Biochemist: Which surface does this nanobody cover on its target, a GIY-YIG nuclease family protein from unclassified Colwelliaceae?

The target sequence is: MINCAVYILTNKKHGTLYIGATRDLPRRIDQHHLQAIDCFTSKYNLRTLVYYQLCDHFYVALTREKQLKNWRRQWKINLIEEDNPDWLDLSSHFA

The starting nanobody is: QVQLVESGGGVVQAGGSLRLSCAASGSTFSIFIMAWYRQAPGNVRRLVAAIYIFSGRTNYEDSVRGRFTISRDNAENTVSLQMNSLKPEDTAIYYCNVRAVRRGSIREYESWGQGTQVTVSS

A model of the two together, with the target as the first chain:
Amino acid sequence: MINCAVYILTNKKHGTLYIGATRDLPRRIDQHHLQAIDCFTSKYNLRTLVYYQLCDHFYVALTREKQLKNWRRQWKINLIEEDNPDWLDLSSHFA
Amino acid sequence: QVQLVESGGGVVQAGGSLRLSCAASGSTFSIFIMAWYRQAPGNVRRLVAAIYIFSGRTNYEDSVRGRFTISRDNAENTVSLQMNSLKPEDTAIYYCNVRAVRRGSIREYESWGQGTQVTVSS
Repeated sequence: MINCAVYILTNKKHGTLYIGATRDLPRRIDQHHLQAIDCFTSKYNLRTLVYYQLCDHFYVALTREKQLKNWRRQWKINLIEEDNPDWLDLSSHFA
Repeated sequence: QVQLVESGGGVVQAGGSLRLSCAASGSTFSIFIMAWYRQAPGNVRRLVAAIYIFSGRTNYEDSVRGRFTISRDNAENTVSLQMNSLKPEDTAIYYCNVRAVRRGSIREYESWGQGTQVTVSS
């Protein structure tokens, strides 16, 4: 099963946004919940998964990550709200 | 939309065993929960067992705990329900259920199989 993804974490609705890419989204989300792997996400308590896009290959996830990091904040908010208007924690998809 | 095909139902004597299987197919989806529900005559459809695809965590209705085992094939979108020590009260139509997202979306949806009859005779 290929679990490569680009994803967005936040600390609250319309809070701080963190963009990441991974070869294994479920494992990466567990690592963020334990706050073991990134000083920025740990410092701002960025644990809520509000968006993800599964990709067939890691390089696709990396390319998408770069694109999203260059987007305006409002465009990222619009992307989240297209299918997740209430900013629900999607980590339950990987529980 | 995910298409679900159940198999393995039938008639068995009390104390016997059956193994149900559910295969998921279709384009561009990611399943995160697969489950079995059952509906006995005159009753509502109720959860029997569920498996979280990514963690492997399972949940069971109390009346089947220890007798039924839900499992999945790691290489396939297939889930099985091994039913041991069957009792007449296990008689029902068993339905496969998935909760999934379409690829490129994070909006959840649910899909159901057509059901397979399990009959346990005394």

Structural biologist: It covers the target's C-terminal tail, the neighbouring N-terminus, and a patch formed by Tyr51, Tyr52, Asp83 and Leu90. Numbering is sequential along each chain, not by an antibody scheme. Every structure and outcome here is computed, not measured.

Biochemist: The starting nanobody is our template until a step improves on it. Is phenylalanine 32 to tyrosine, with arginine 57 to threonine and glutamate 108 to asparagine, a downgrade?

Structural biologist: Yes, a predicted downgrade. In the template, Phe32 and Glu108 rest against the target's His93, Glu108 also hydrogen-bonds to it, and Arg57 grazes the target's Ala95. The variant has no reliable pose, so its contacts are unknown.

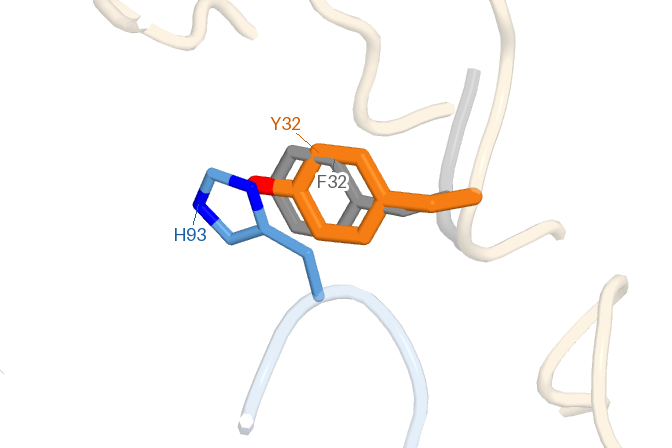
Phenylalanine 32 to tyrosine beside target His93, with the old side chain gray, the new one orange and the target blue. Throughout, dashed lines are the polar contacts of just the one model drawn; the description keeps to bonds found in a majority of the models.

Biochemist: How do phenylalanine 32 to leucine and isoleucine 106 to leucine affect the bound state?

Structural biologist: They are predicted to stabilise it, giving a new template. Leu32 still lies against His93. In CDR3, Leu106 keeps the hydrophobic contacts with the target's Tyr51, Tyr52 and Leu90, and trades packing against Asp83 for a backbone hydrogen bond. Leucine's different branching may fit better.

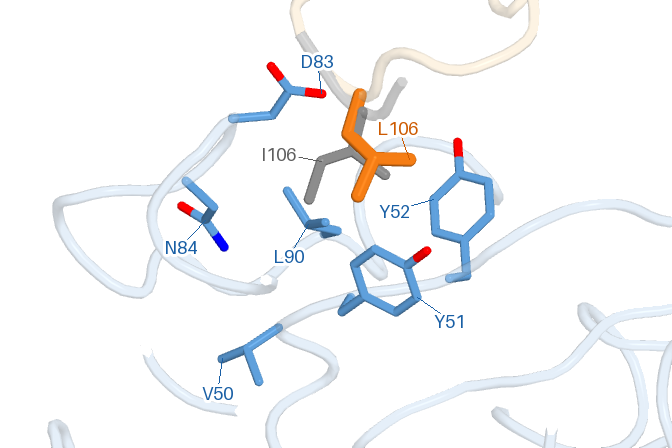
Isoleucine 106 to leucine among target Tyr51, Tyr52, Asp83 and Leu90.

Biochemist: What would you expect from isoleucine 53 to leucine, arginine 99 to lysine and serine 105 to glycine?

Structural biologist: Probably weaker binding. Position 53 still skims the target's Met1, and 99 has no steady partner. Glycine loses serine's hydrogen bond to Asp83, but Arg57 gains one to Ala95's backbone, so the contacts leave the cause unclear.

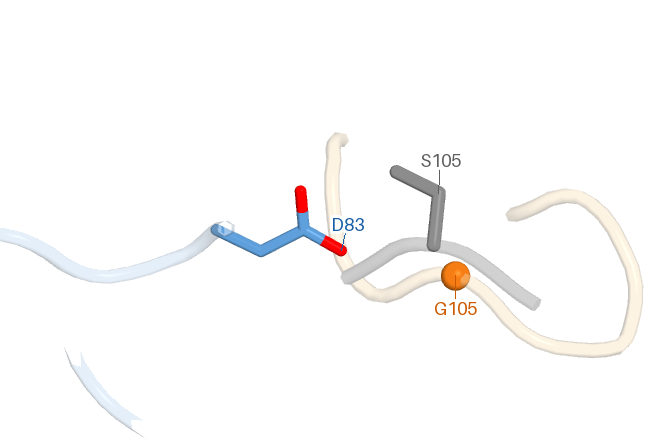
Serine 105 to glycine beside target Asp83.

Biochemist: Would tyrosine 52 to glutamate, phenylalanine 54 to histidine and leucine 106 to glutamate outcompete the template?

Structural biologist: No, the variant is predicted to lose badly and has no dependable pose. In CDR2, the template's Tyr52 covers Ala95, while Phe54 meets the target's Met1, Pro26 and Phe94. Polar replacements there and at 106 probably suit these nonpolar surfaces poorly.

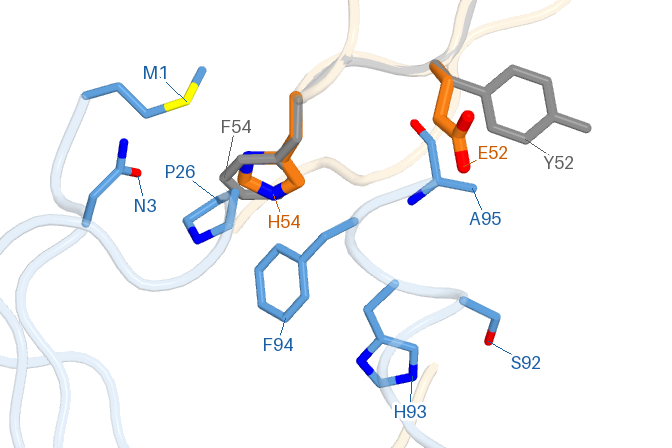
Phenylalanine 54 to histidine and tyrosine 52 to glutamate, overlaid on the earlier pose near target Met1, Pro26, Phe94 and Ala95.

Biochemist: What do tyrosine 52 to valine, arginine 57 to tyrosine and serine 105 to phenylalanine do to affinity?

Structural biologist: They lower predicted affinity sharply, and no convincing complex emerges. Valine may be too short to reach Ala95, and phenylalanine puts a bulky ring where serine bonded to Asp83.

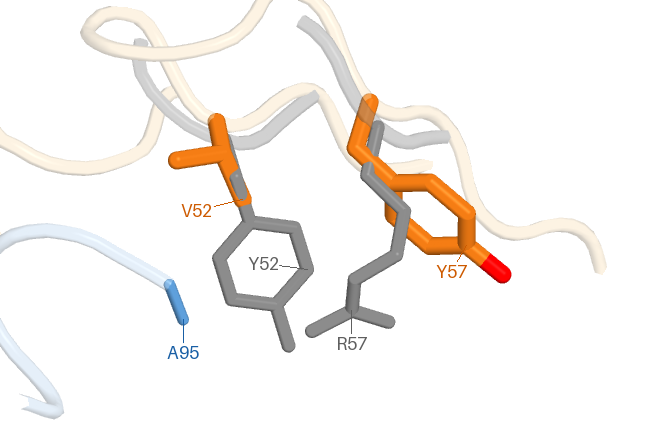
Arginine 57 to tyrosine and tyrosine 52 to valine, overlaid on the earlier pose near target Ala95.

Biochemist: Is tyrosine 52 to leucine, with leucine 106 to isoleucine and glutamate 108 to proline, a downgrade?

Structural biologist: Yes, a large predicted one, with the pose uncertain. The ring over Ala95 is gone, and proline cannot reproduce glutamate's hydrogen bond to His93. Either could matter.

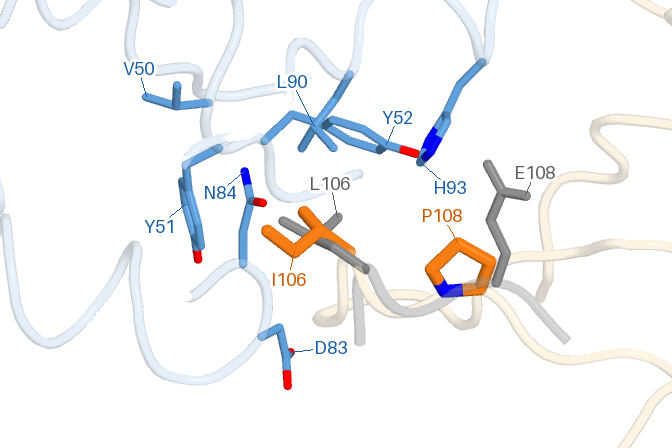
Leucine 106 to isoleucine and glutamate 108 to proline near target Tyr51, Tyr52, Leu90 and His93.

Biochemist: How does the bound state respond to leucine 32 to phenylalanine, phenylalanine 54 to isoleucine and leucine 106 to glycine?

Structural biologist: It is predicted to be destabilised, with no trustworthy pose. Phe32 met His93 in the starting design, so the likelier costs are losing the ring against Phe94 and the side chain against the target's tyrosines.

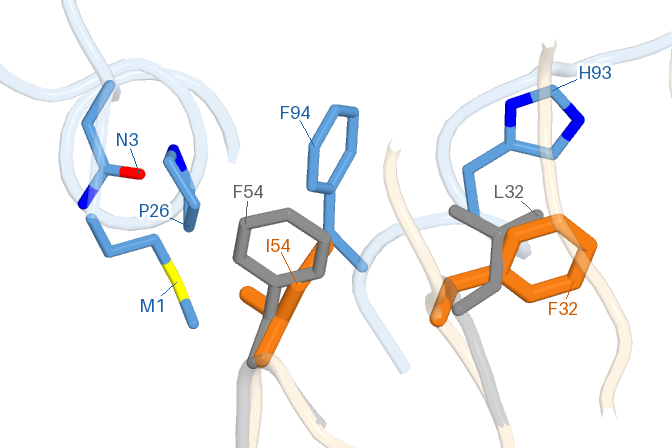
Phenylalanine 54 to isoleucine and leucine 32 to phenylalanine, overlaid on the earlier pose near target Pro26, His93 and Phe94.

Biochemist: What should we expect from leucine 32 to glutamine, phenylalanine 54 to valine and serine 105 to lysine?

Structural biologist: Expect much weaker binding. The variant cannot be placed reliably. Glutamine makes the His93 contact polar, valine offers Phe94 less surface, and lysine may be too long beside Asp83 despite its complementary charge.

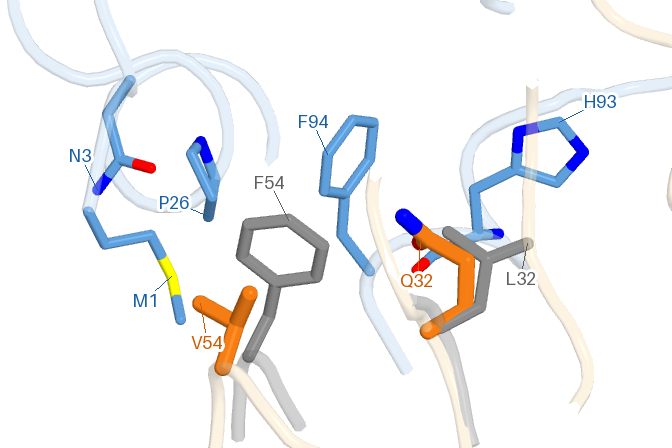
Phenylalanine 54 to valine and leucine 32 to glutamine, overlaid on the earlier pose near target Pro26, His93 and Phe94.

Biochemist: Would phenylalanine 54 to tyrosine, threonine 58 to isoleucine and serine 105 to glycine outcompete the template?

Structural biologist: Yes, by a wide predicted margin, and this becomes the template. Tyr54 keeps Met1 and Phe94, exchanges Pro26 for the target's Leu54, and hydrogen-bonds through its backbone to the target's Asn3. The binder's Tyr52 and Ser55 now engage Phe94, with Ser55 also touching Pro26. Position 58 makes no steady contact either way.

Some contacts go, including the bonds from position 105 to Asp83, Ser55 to Ala95, and Arg103 to the target's Asp56. A better-seated CDR2 may outweigh them, though no single change can be credited.

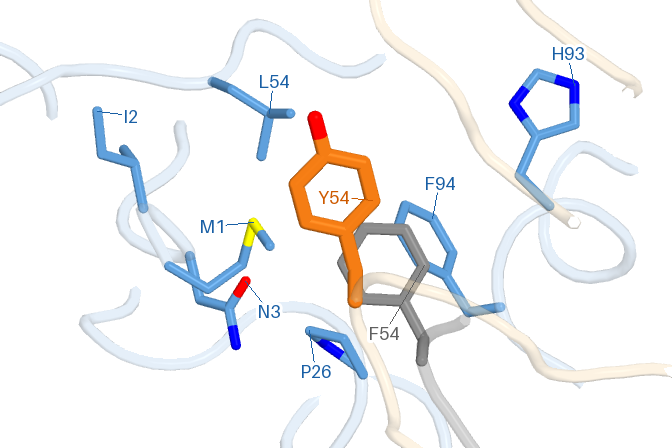
Phenylalanine 54 to tyrosine among target Met1, Asn3, Pro26, Leu54 and Phe94.

Biochemist: What happens to affinity with arginine 57 to serine and arginine 107 to isoleucine?

Structural biologist: Predicted affinity falls steeply. Ile107 rests on Asp83, which arginine only brushed, but Ser57 loses Ala95 and the pose shifts. Ser55's bond to Ala95 and Arg103's salt bridge return, while Tyr54 leaves the target's Asn3 and Leu54, suggesting that the newer CDR2 seating matters more.

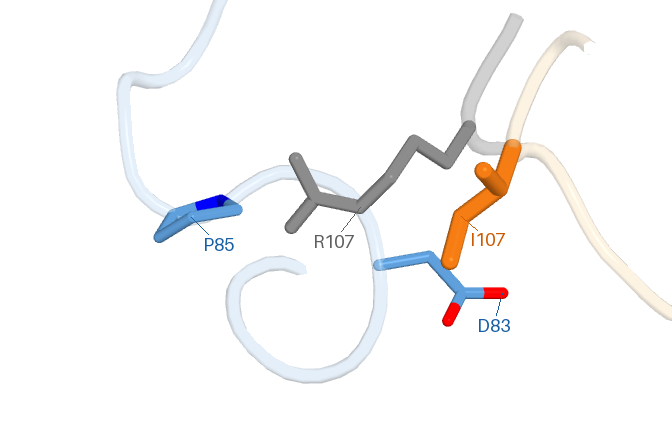
Arginine 107 to isoleucine near target Asp83 and Pro85.

Biochemist: Is leucine 32 to serine, with tyrosine 54 to methionine and leucine 106 to glutamine, a downgrade?

Structural biologist: Yes, a severe one in the predictions, without a credible pose. Nonpolar contacts with His93 and the tyrosine patch are probably weakened, and flexible methionine may substitute poorly for the ring against Phe94.

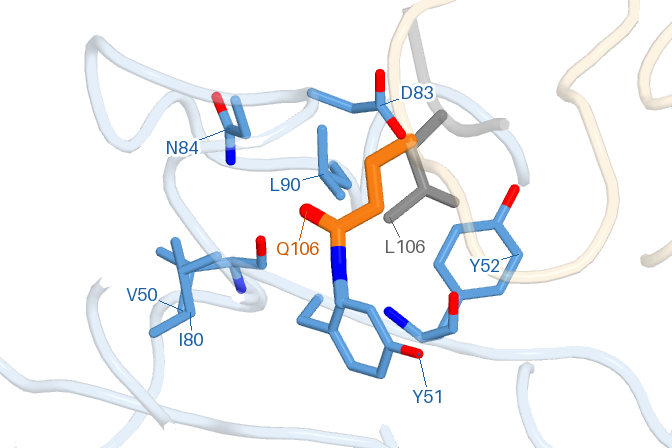
Leucine 106 to glutamine among target Tyr51, Tyr52, Asp83 and Leu90.

Biochemist: And the bound state after leucine 32 to threonine and arginine 57 to isoleucine?

Structural biologist: It is strongly destabilised in the model, and the pose is unresolved. Both replacements are shorter and branch near the backbone, so they may fall short of His93 and Ala95.

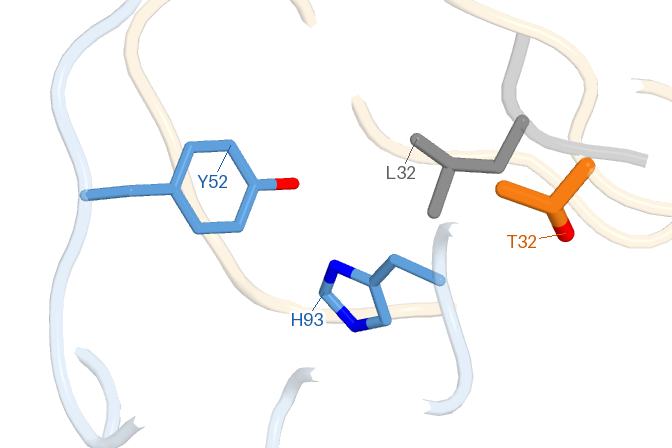
Leucine 32 to threonine near target Tyr52 and His93.

Biochemist: What do you expect from isoleucine 53 to threonine, arginine 57 to lysine and glycine 105 to glutamate?

Structural biologist: Much weaker binding is likely. Thr53 keeps Met1, but Lys57 loses Ala95, so positive charge alone seems insufficient. Glu105 only grazes Asp83 and may repel it. Tyr54 again leaves the target's Asn3 and Leu54, returning to Pro26.

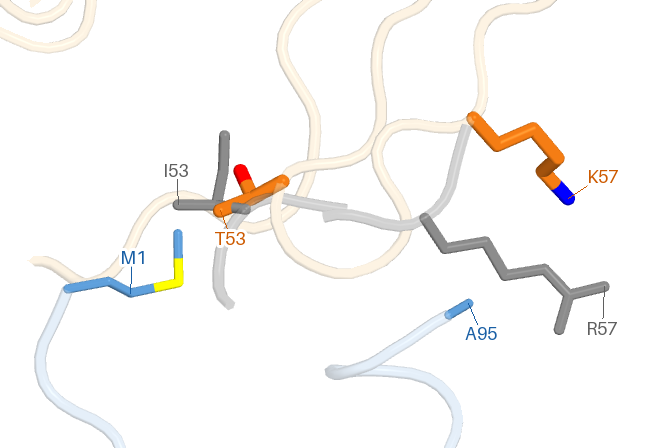
Isoleucine 53 to threonine and arginine 57 to lysine near target Met1 and Ala95.

Biochemist: Would leucine 106 to serine and arginine 107 to asparagine outcompete the template?

Structural biologist: No, they are predicted to lose heavily. Ser106 keeps the target's Tyr52 and the backbone bond to Asp83, but loses Tyr51 and Leu90. The binder's Tyr52 also leaves Phe94 and Ala95. Asn107's new hydrogen bond to Asp83 apparently cannot repay that lost packing.

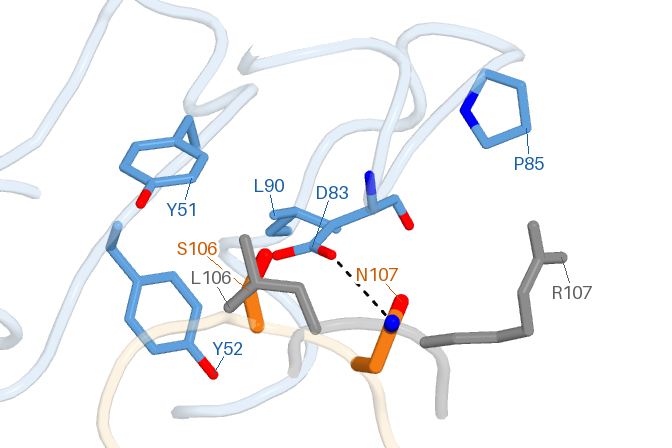
Leucine 106 to serine and arginine 107 to asparagine near target Tyr51, Tyr52, Asp83 and Leu90.

Biochemist: What do leucine 32 to phenylalanine, isoleucine 33 to arginine and arginine 99 to lysine do to affinity?

Structural biologist: They raise predicted affinity and are carried into the template. Phe32 lies against His93, Arg33 gives up isoleucine's faint target contacts, and 99 still has no steady partner. The benefit may be indirect: the binder's Tyr52 now reaches His93, and Arg57 forms a salt bridge with the target's Asp30.

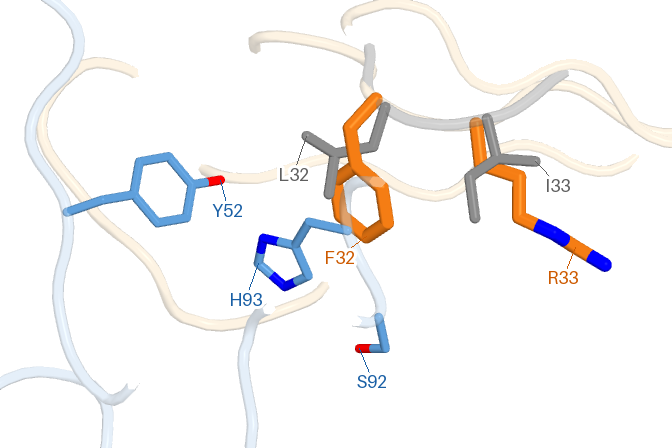
Leucine 32 to phenylalanine and isoleucine 33 to arginine near target Tyr52, Ser92 and His93.

Biochemist: Is isoleucine 53 to valine, with lysine 99 to arginine and leucine 106 to isoleucine, a downgrade?

Structural biologist: Yes, it is predicted to be. Position 53 still skims Met1, 99 stays out of steady contact, and Ile106 keeps leucine's contacts while joining Arg107 against Asp83. The contacts do not explain the decline.

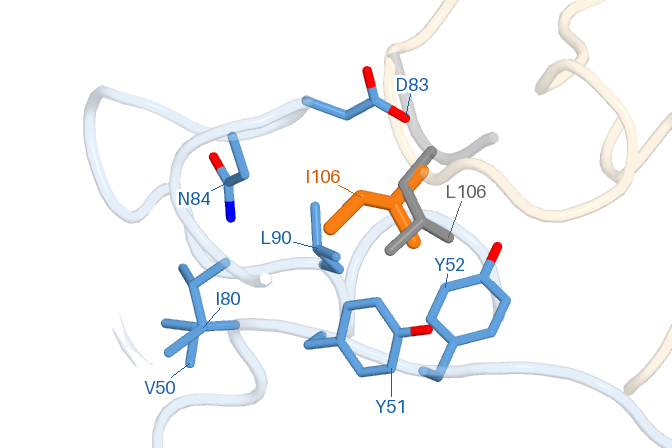
Leucine 106 to isoleucine among target Tyr51, Tyr52, Asp83 and Leu90.

Biochemist: Which design is best overall?

Structural biologist: The template carrying Arg33, Tyr54, Ile58, Lys99, Gly105 and Leu106, with Phe32 restored. It is predicted to bind far better than the start, with a confidently modelled interface.

Its sequence is: QVQLVESGGGVVQAGGSLRLSCAASGSTFSIFRMAWYRQAPGNVRRLVAAIYIYSGRINYEDSVRGRFTISRDNAENTVSLQMNSLKPEDTAIYYCNVKAVRRGGLREYESWGQGTQVTVSS

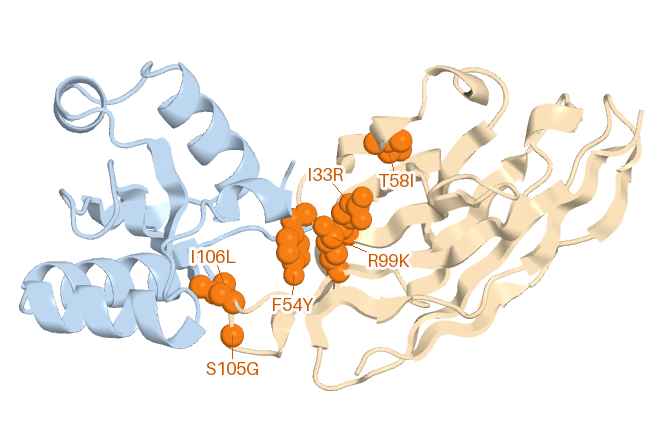
The final complex, with the target pale blue, the binder pale orange and side chains that differ from the start as orange spheres.

Biochemist: So what does this target want from a binder?

Structural biologist: The predictions favor aromatic side chains along the target's tail: binder Tyr52 over His93, Phe94 and Ala95, and Tyr54 against Phe94 and Leu54, its backbone bonded to Asn3. They favor small, polar Ser55 bonding to Phe94's backbone, and Arg57 spanning Ala95 and Asp30. Phenylalanine or leucine at 32 suits His93, and leucine at 106 suits the target's Tyr51, Tyr52 and Leu90.

They disfavor polar residues at 32 or 106, removing the rings at 52 or 54, replacing Arg57, and bulky or charged residues at 105. Every step combines changes, so these single-position preferences remain inferences.